# Side-chain swaps in a nanobody against a bleomycin resistance protein

The surface covered by this nanobody is a stretch of β-sheet and its neighbouring loops on a bleomycin resistance protein from Pseudonocardiaceae. All structures and binding outcomes described here are computational predictions, and none comes from an assay.

Target sequence: MADELTIPLLPCPSIDEIASFYEMLGFEITYRQTRPNPHVAVRRDAINLHFFGMDDYDPAQSYSTCLVIVADTNELYEAFAAGMRSVHGKRLIAGIPRMTRPRLRNDRYTGFTVVDPGGNWIRIH

Starting nanobody: QVQLVESGGALVQPGGSLRLSCAASGFTIRLGIARWYRQAPGKEREWVAGMLVVLGSTSYEDSVKGRFTISRDDARNTVYLQMNSLKPEDTAVYYCNVILRKDYWGQGTQVTVSS

Predicted structure:
Amino acid sequence: MADELTIPLLPCPSIDEIASFYEMLGFEITYRQTRPNPHVAVRRDAINLHFFGMDDYDPAQSYSTCLVIVADTNELYEAFAAGMRSVHGKRLIAGIPRMTRPRLRNDRYTGFTVVDPGGNWIRIH
Amino acid sequence: QVQLVESGGALVQPGGSLRLSCAASGFTIRLGIARWYRQAPGKEREWVAGMLVVLGSTSYEDSVKGRFTISRDDARNTVYLQMNSLKPEDTAVYYCNVILRKDYWGQGTQVTVSS
């Protein structure tokens, strides 16, 4: 069976920083290298994200984004929020990194966004 | 109908060499991240080497750097682990793992380094 696969490959200033951030959210590091080109791959269930390191990269100037479609946005949100509380004592709500929260509307939760340390907008719906 | 099959495990003397194979069927191994793990008796499974297969990028655990080399053969849909300068500490069951949409694991192949 020929199944094409697209994997986001997003910039960050530090692969160590972004790896720690996604581990906090319950991702597994599936590949990491520092040379010749810094690269880290993370995975949680079917969510696969890759990052490349650029020392001079400014997360505040990023326009990088991707859309992640999940069956239950609130379930994923609660898992991410629990990770943030375990490491930071609270959910990160402002700056970079940060996370928005879904809202309950018509018995369904809306989407939410994770802004990771690379300034990448991971939009979950 | 998806499988990973390791082969090539054997008994070898210290200082010897061995090449392990990991052949994939039911999916294209080049699309994934290939990893080798090993597990010695009574110990936790530990990561040994990894390959971002499509790009050919490789990464190694410190104790095997310079001695082990991961490579691929796209035509045979296979990843290899070339193990040189083998030590008794390398004795373990070696497992192939491929991350794609799911985790695929082989059954393991026994490598024994003994006099």

Residues are numbered sequentially along each chain, without an antibody numbering scheme. In the starting model, binder I33 in CDR1 lies against target T30 and Y31, and binder R35 forms a salt bridge with target E28. In CDR2, binder L52 and S59 flank target Y31, while S57 and T58 hydrogen-bond to it through the backbone. CDR3 reaches target E4, T30 and R43. Each step alters the current lead, the best design so far, and is compared with it.

## S57W + D103E

With S57W + D103E, the nanobody is likely a better binder than the starting design. Binder W57 keeps the backbone hydrogen bond to target Y31 and spreads its indole over Q33, N37 and H39, a surface that serine leaves uncovered. In CDR3, E103 remains near the like-charged target E28 and, in this model, lacks the aspartate's salt bridge to R43. The added burial is the more plausible source of the gain, although neither swap is isolated. Both enter the current lead.

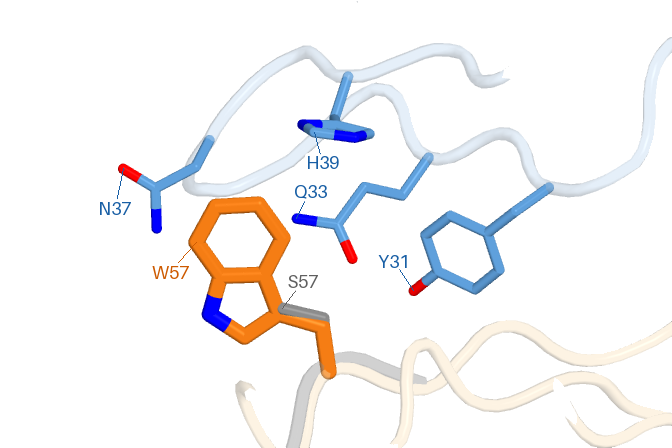
S57W beside target Y31, Q33, N37 and H39, with the old side chain gray, the new one orange and target residues blue. Here and below, any dashes link polar atoms that lie close in one sampled model; the discussion ignores those that don't recur across predictions.

## L52G + S59R

For the L52G + S59R variant, predicted affinity declines sharply, and no reliable bound arrangement emerges. In the current lead, binder L52 contacts target Y31, H39 and H50, while S59 rests against Y31 and hydrogen-bonds to the R32 backbone. Glycine removes a hydrophobic side chain and arginine may crowd a close contact; either could explain the loss.

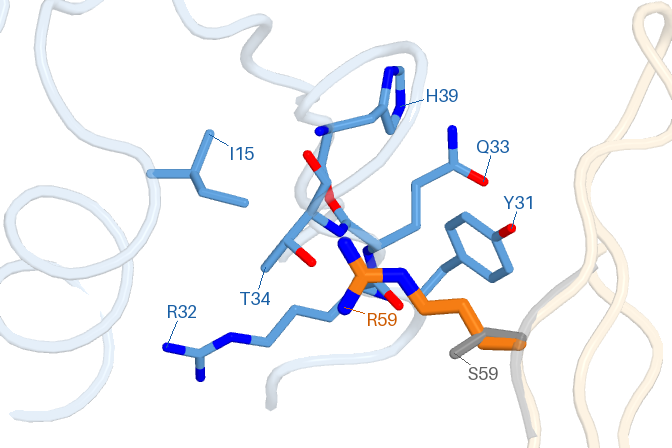
S59R laid onto the earlier design's pose, near target Y31, R32, Q33 and H39.

## G50Y + I99L

G50Y + I99L gives a large predicted loss in binding to the target. Binder G50 in CDR2 only grazes target Y31, and I99 in CDR3 sits against T30. The variant cannot be placed with confidence, so the cause is uncertain, but a tyrosine ring may not fit where glycine already approaches the target.

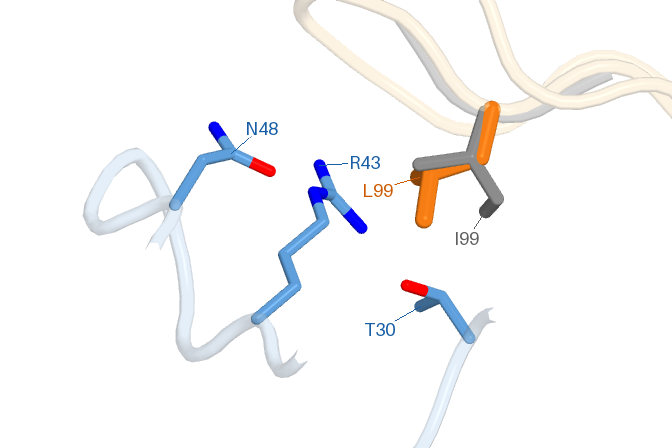
I99L laid onto the earlier design's pose, near target T30, R43 and N48.

## V53P + W57S

When V53P + W57S is introduced, modelled binding weakens greatly and the complex becomes ill-defined. Serine gives up the tryptophan's coverage of target Q33, N37 and H39, yet the starting design holds a pose with S57. This casts suspicion on proline at binder position 53, which may distort CDR2 even though V53 has no persistent contact with the target.

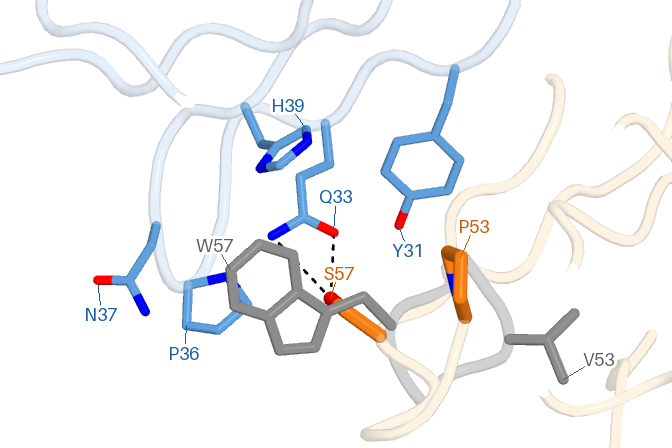
V53P + W57S, with target Y31, Q33, P36, N37 and H39.

## L31Q + S59Q

L31Q + S59Q likely makes a far poorer binder than the current lead, with no dependable pose. Binder L31 in CDR1 only brushes target D3 and L5, whereas S59 lies against Y31 and bonds to the R32 backbone. As with arginine, a longer residue at position 59 accompanies a large loss, suggesting that a compact side chain suits this site.

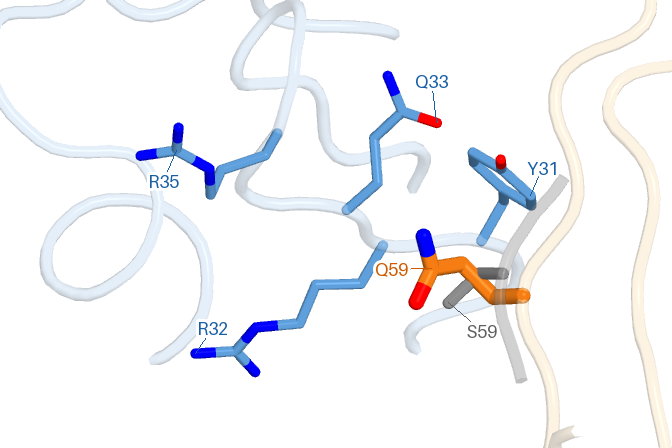
S59Q, with target Y31, R32, Q33 and R35.

## L52R + E103D

Predicted affinity falls steeply for L52R + E103D, and the binding mode is unresolved. Aspartate merely restores the starting residue at binder position 103, near target E28. Arginine is the likelier cause, since it brings a charge to the place where leucine meets the rings of target Y31, H39 and H50.

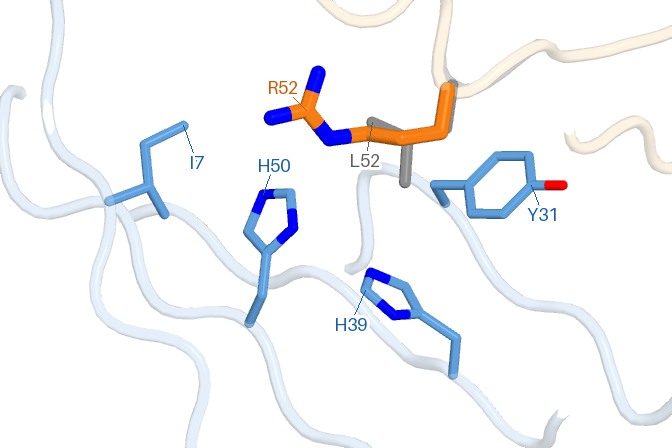
L52R, with target I7, Y31, H39 and H50.

## T28P + L31V

The computed result for T28P + L31V is parity with the current lead. Binder position 28 stays clear of the target with either residue, and V31 keeps a faint contact with target L5 while losing the one with D3. Elsewhere, binder R35 meets target T30 and E103 pairs with R43, without a net benefit. These CDR1 swaps appear tolerated but are not retained.

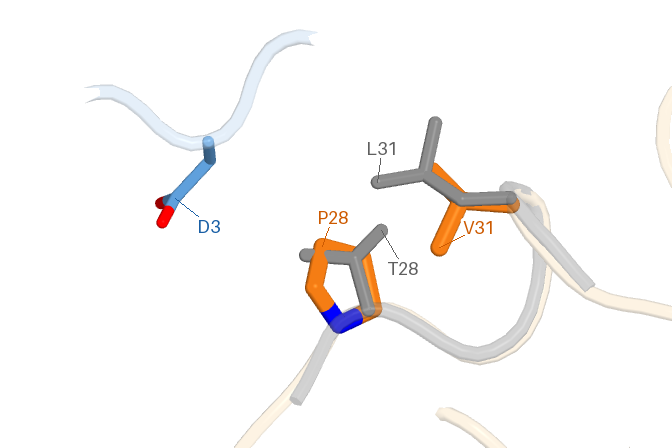
T28P + L31V, with target D3.

## L31M

When L31M is introduced into the current lead, predicted binding improves. Where leucine only skims target D3 and L5, binder M31 settles against D3, E4 and L5. Methionine's longer, unbranched side chain probably reaches this N-terminal segment more easily than leucine or valine. The gain belongs to this single swap, which is carried forward.

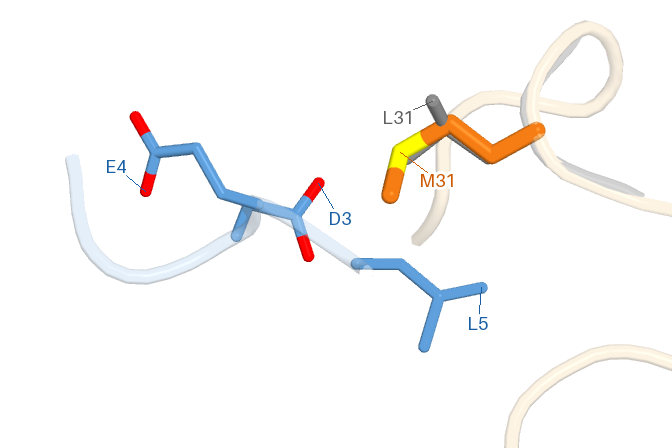
L31M, with target D3, E4 and L5.

## L55W + I99V

L55W + I99V likely yields a better binder than the current lead. In CDR2, binder L55 has no lasting target contact, whereas W55 lightly touches target L9 and H39. The smaller V99 keeps its contact with target T30 but loses the one with R43. These modest changes do not clearly explain the gain, and both swaps are kept.

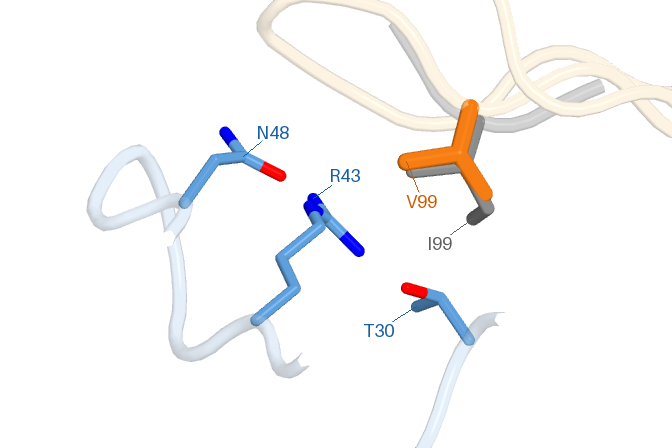
I99V, with target T30, R43 and N48.

## L100Y + R101K

For L100Y + R101K, predicted affinity holds steady. Both CDR3 positions stay against target L5. Binder Y100 adds a hydrogen bond to target D3, and K101 trades the arginine's bond to the E4 backbone for a salt bridge with D3 and a backbone hydrogen bond to N48. Exposed polar pairs may gain little over contact with water. The current lead is unchanged.

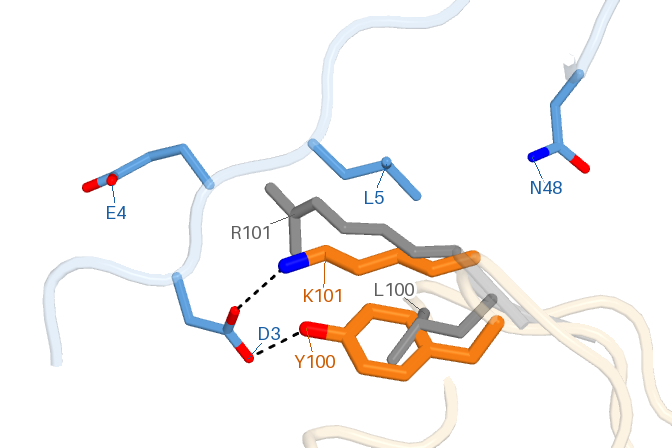
L100Y + R101K, with target D3, E4, L5 and N48.

## A34V + K102L

Modelled binding shows a gain for A34V + K102L. In CDR3, lysine at binder position 102 only just reaches the like-charged target R43, whereas leucine lies against A46. Binder R101 also acquires a backbone hydrogen bond to target N48. A nonpolar contact in place of possible repulsion is a reasonable explanation, though V34, which stays off the target in CDR1, could help indirectly. Both swaps join the current lead.

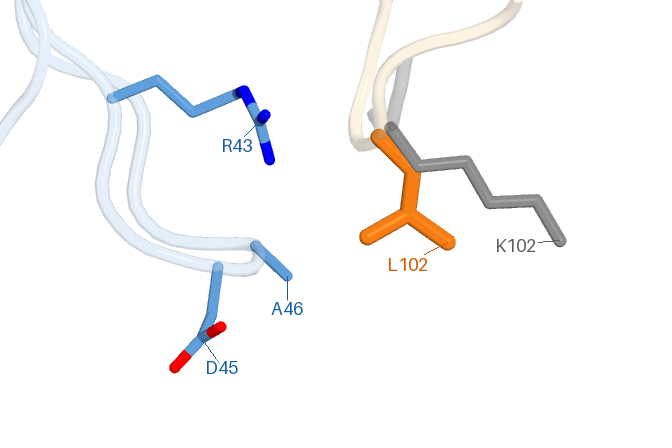
K102L, with target R43, D45 and A46.

## W57S + E103S

When W57S + E103S is introduced, predicted binding declines. Binder S57 preserves the backbone bond and contact with target Y31 but uncovers Q33, N37 and H39. In the current lead, binder E103 now forms a salt bridge with target R43, which serine reduces to a glancing contact. Relief from the nearby charge of target E28 apparently does not offset these losses.

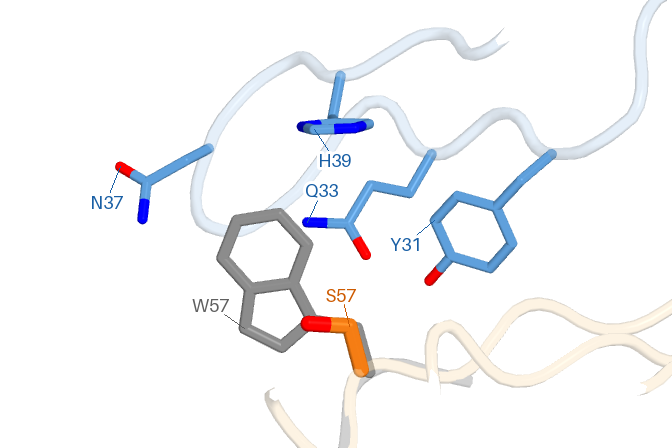
W57S, with target Y31, Q33, N37 and H39.

## I33L + W57Q

The I33L + W57Q variant is likely a much poorer binder than the current lead. Binder L33 contacts target T30 and Y31, as isoleucine does. Q57 keeps the backbone bond to Y31 and hydrogen-bonds to target Q33, but leaves N37 and H39 uncovered. The contacts do not fully explain so large a drop, and leucine's different branching may contribute.

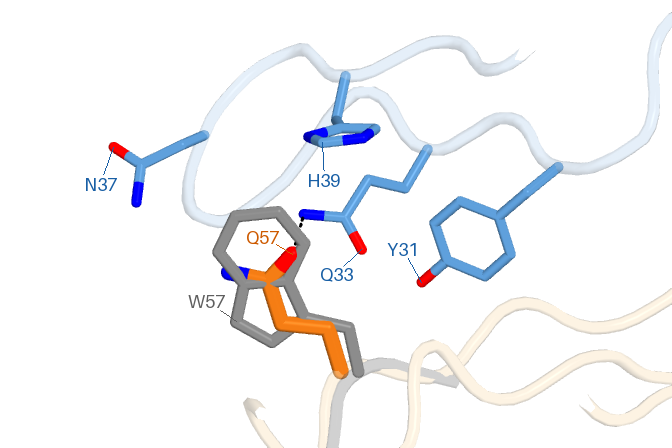
W57Q, with target Y31, Q33, N37 and H39.

## I33N + R101L

Computed affinity drops sharply for I33N + R101L, leaving no trustworthy pose. Asparagine puts a polar amide where binder I33 makes nonpolar contact with target T30 and Y31. Leucine replaces binder R101, which lies against target A46 and bonds through the backbone to N48. The two effects cannot be separated, though burying an unpaired amide would be costly.

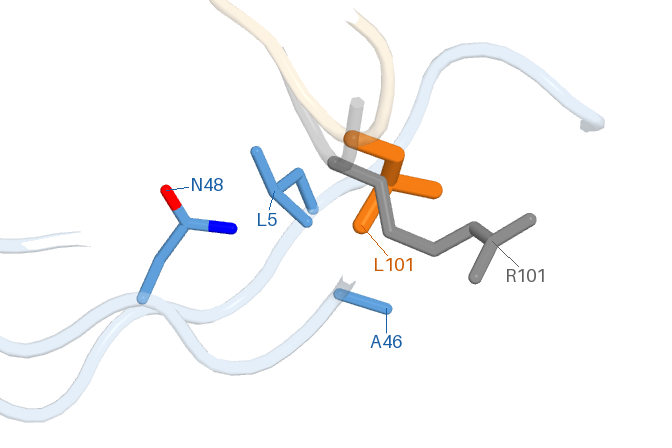
R101L, with target L5, A46 and N48.

## L52F + W57S

L52F + W57S brings a predicted loss relative to the current lead. Binder F52 keeps target Y31 and H39 and also reaches H50, while W55 settles more closely against L9 and H39. S57 again gives up Q33, N37 and H39. The pose survives, suggesting that position 52 can accommodate a larger hydrophobic residue, but this does not compensate for removing the tryptophan.

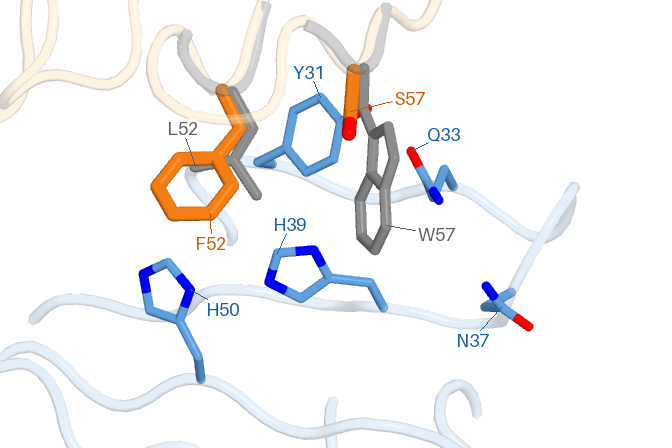
L52F + W57S, with target Y31, Q33, N37, H39 and H50.

## W55T + W57Y

With W55T + W57Y, modelled binding declines greatly. Binder T55 loses the light contacts with target L9 and H39. Y57 retains the backbone bond to target Y31, but its ring lies against Q33 and P36, away from N37 and H39. Both tryptophans thus lose their hold on H39, and an aromatic ring at position 57 is apparently not sufficient in itself.

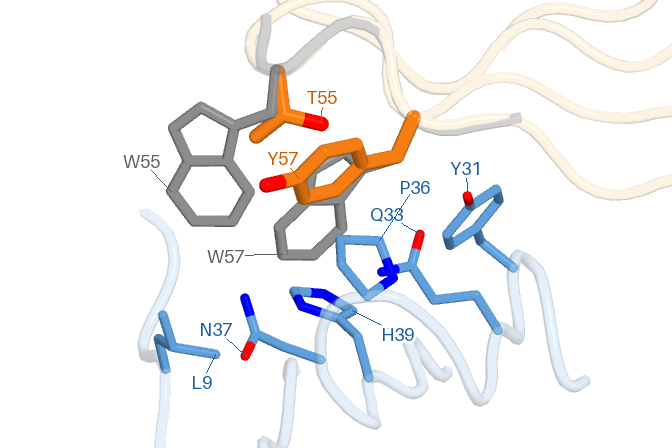
W55T + W57Y, with target L9, Y31, Q33, P36, N37 and H39.

## G50P + L52E

G50P + L52E likely produces a far poorer binder, for which no credible complex is found. Proline may disrupt the backbone at binder position 50, next to target Y31, while glutamate puts a charge where L52 meets Y31 and H39. The result is consistent with the earlier losses involving these two positions.

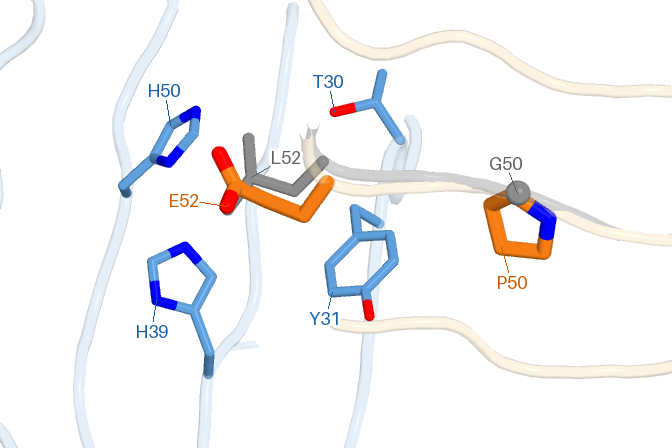
G50P + L52E laid onto the earlier design's pose, near target T30, Y31, H39 and H50.

## R101S + E103S

For R101S + E103S, predicted affinity declines. Binder S101 keeps the backbone hydrogen bond to target N48 but no longer reaches A46, and S103 forfeits the salt bridge with R43. Both long CDR3 side chains may contribute, although their shares are unknown.

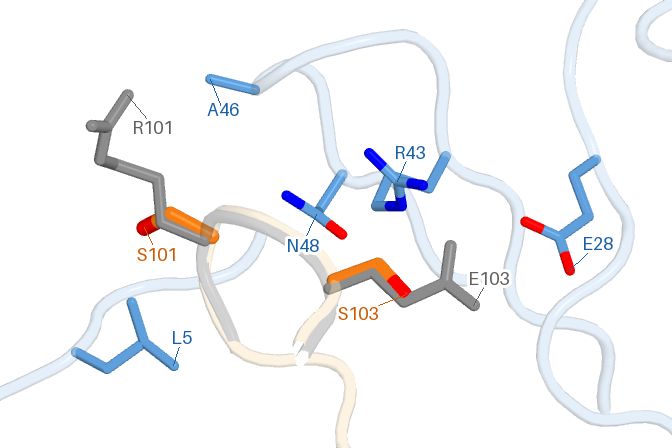
R101S + E103S, with target L5, E28, R43, A46 and N48.

## What the predictions favor

The best design is the lead established by A34V + K102L, and it carries L31M + A34V + L55W + S57W + I99V + K102L + D103E. It has a confidently modelled interface and is predicted to bind far better than the starting nanobody.

Final nanobody: QVQLVESGGALVQPGGSLRLSCAASGFTIRMGIVRWYRQAPGKEREWVAGMLVVWGWTSYEDSVKGRFTISRDDARNTVYLQMNSLKPEDTAVYYCNVVLRLEYWGQGTQVTVSS

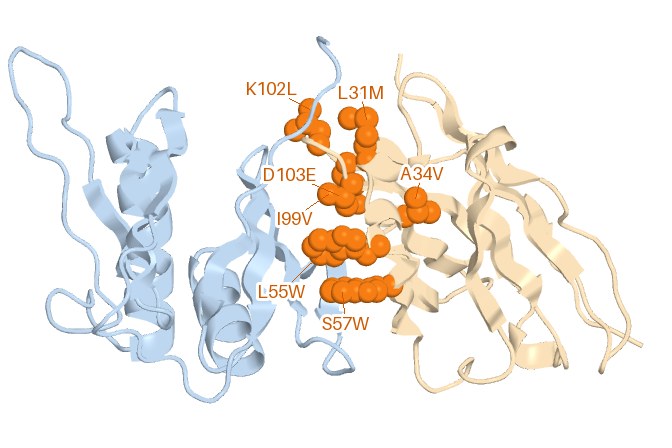
The whole final complex, with the target pale blue, the binder pale orange and side chains that differ from the start as orange spheres.

The predictions favor a binder built around target T30 and Y31. Backbone hydrogen bonds from binder positions 57 and 58 hold Y31, while hydrophobic I33, L52 and V99 cover this part of the sheet. Small residues appear best at binder positions 50 and 59, with S59 bonding to the target R32 backbone. Tryptophan is preferred at 57, where it spans target Q33, N37 and H39; every variant that replaces it fares worse.

At the margins, the models favor methionine at binder position 31, facing the target's N-terminal segment, and support tryptophan at 55 and leucine at 102, the latter against target A46. Binder R35 and E103 supply complementary charges for target E28 and R43, and a long basic side chain suits position 101.

The changes to avoid are charge or loss of the side chain at binder position 52, bulk at 50 or 59, proline at 50 or 53, and replacement of I33. Because these swaps occur only in pairs, each warning remains an inference. Across the series, closer nonpolar coverage of this surface is predicted to help more than additional polar bonds.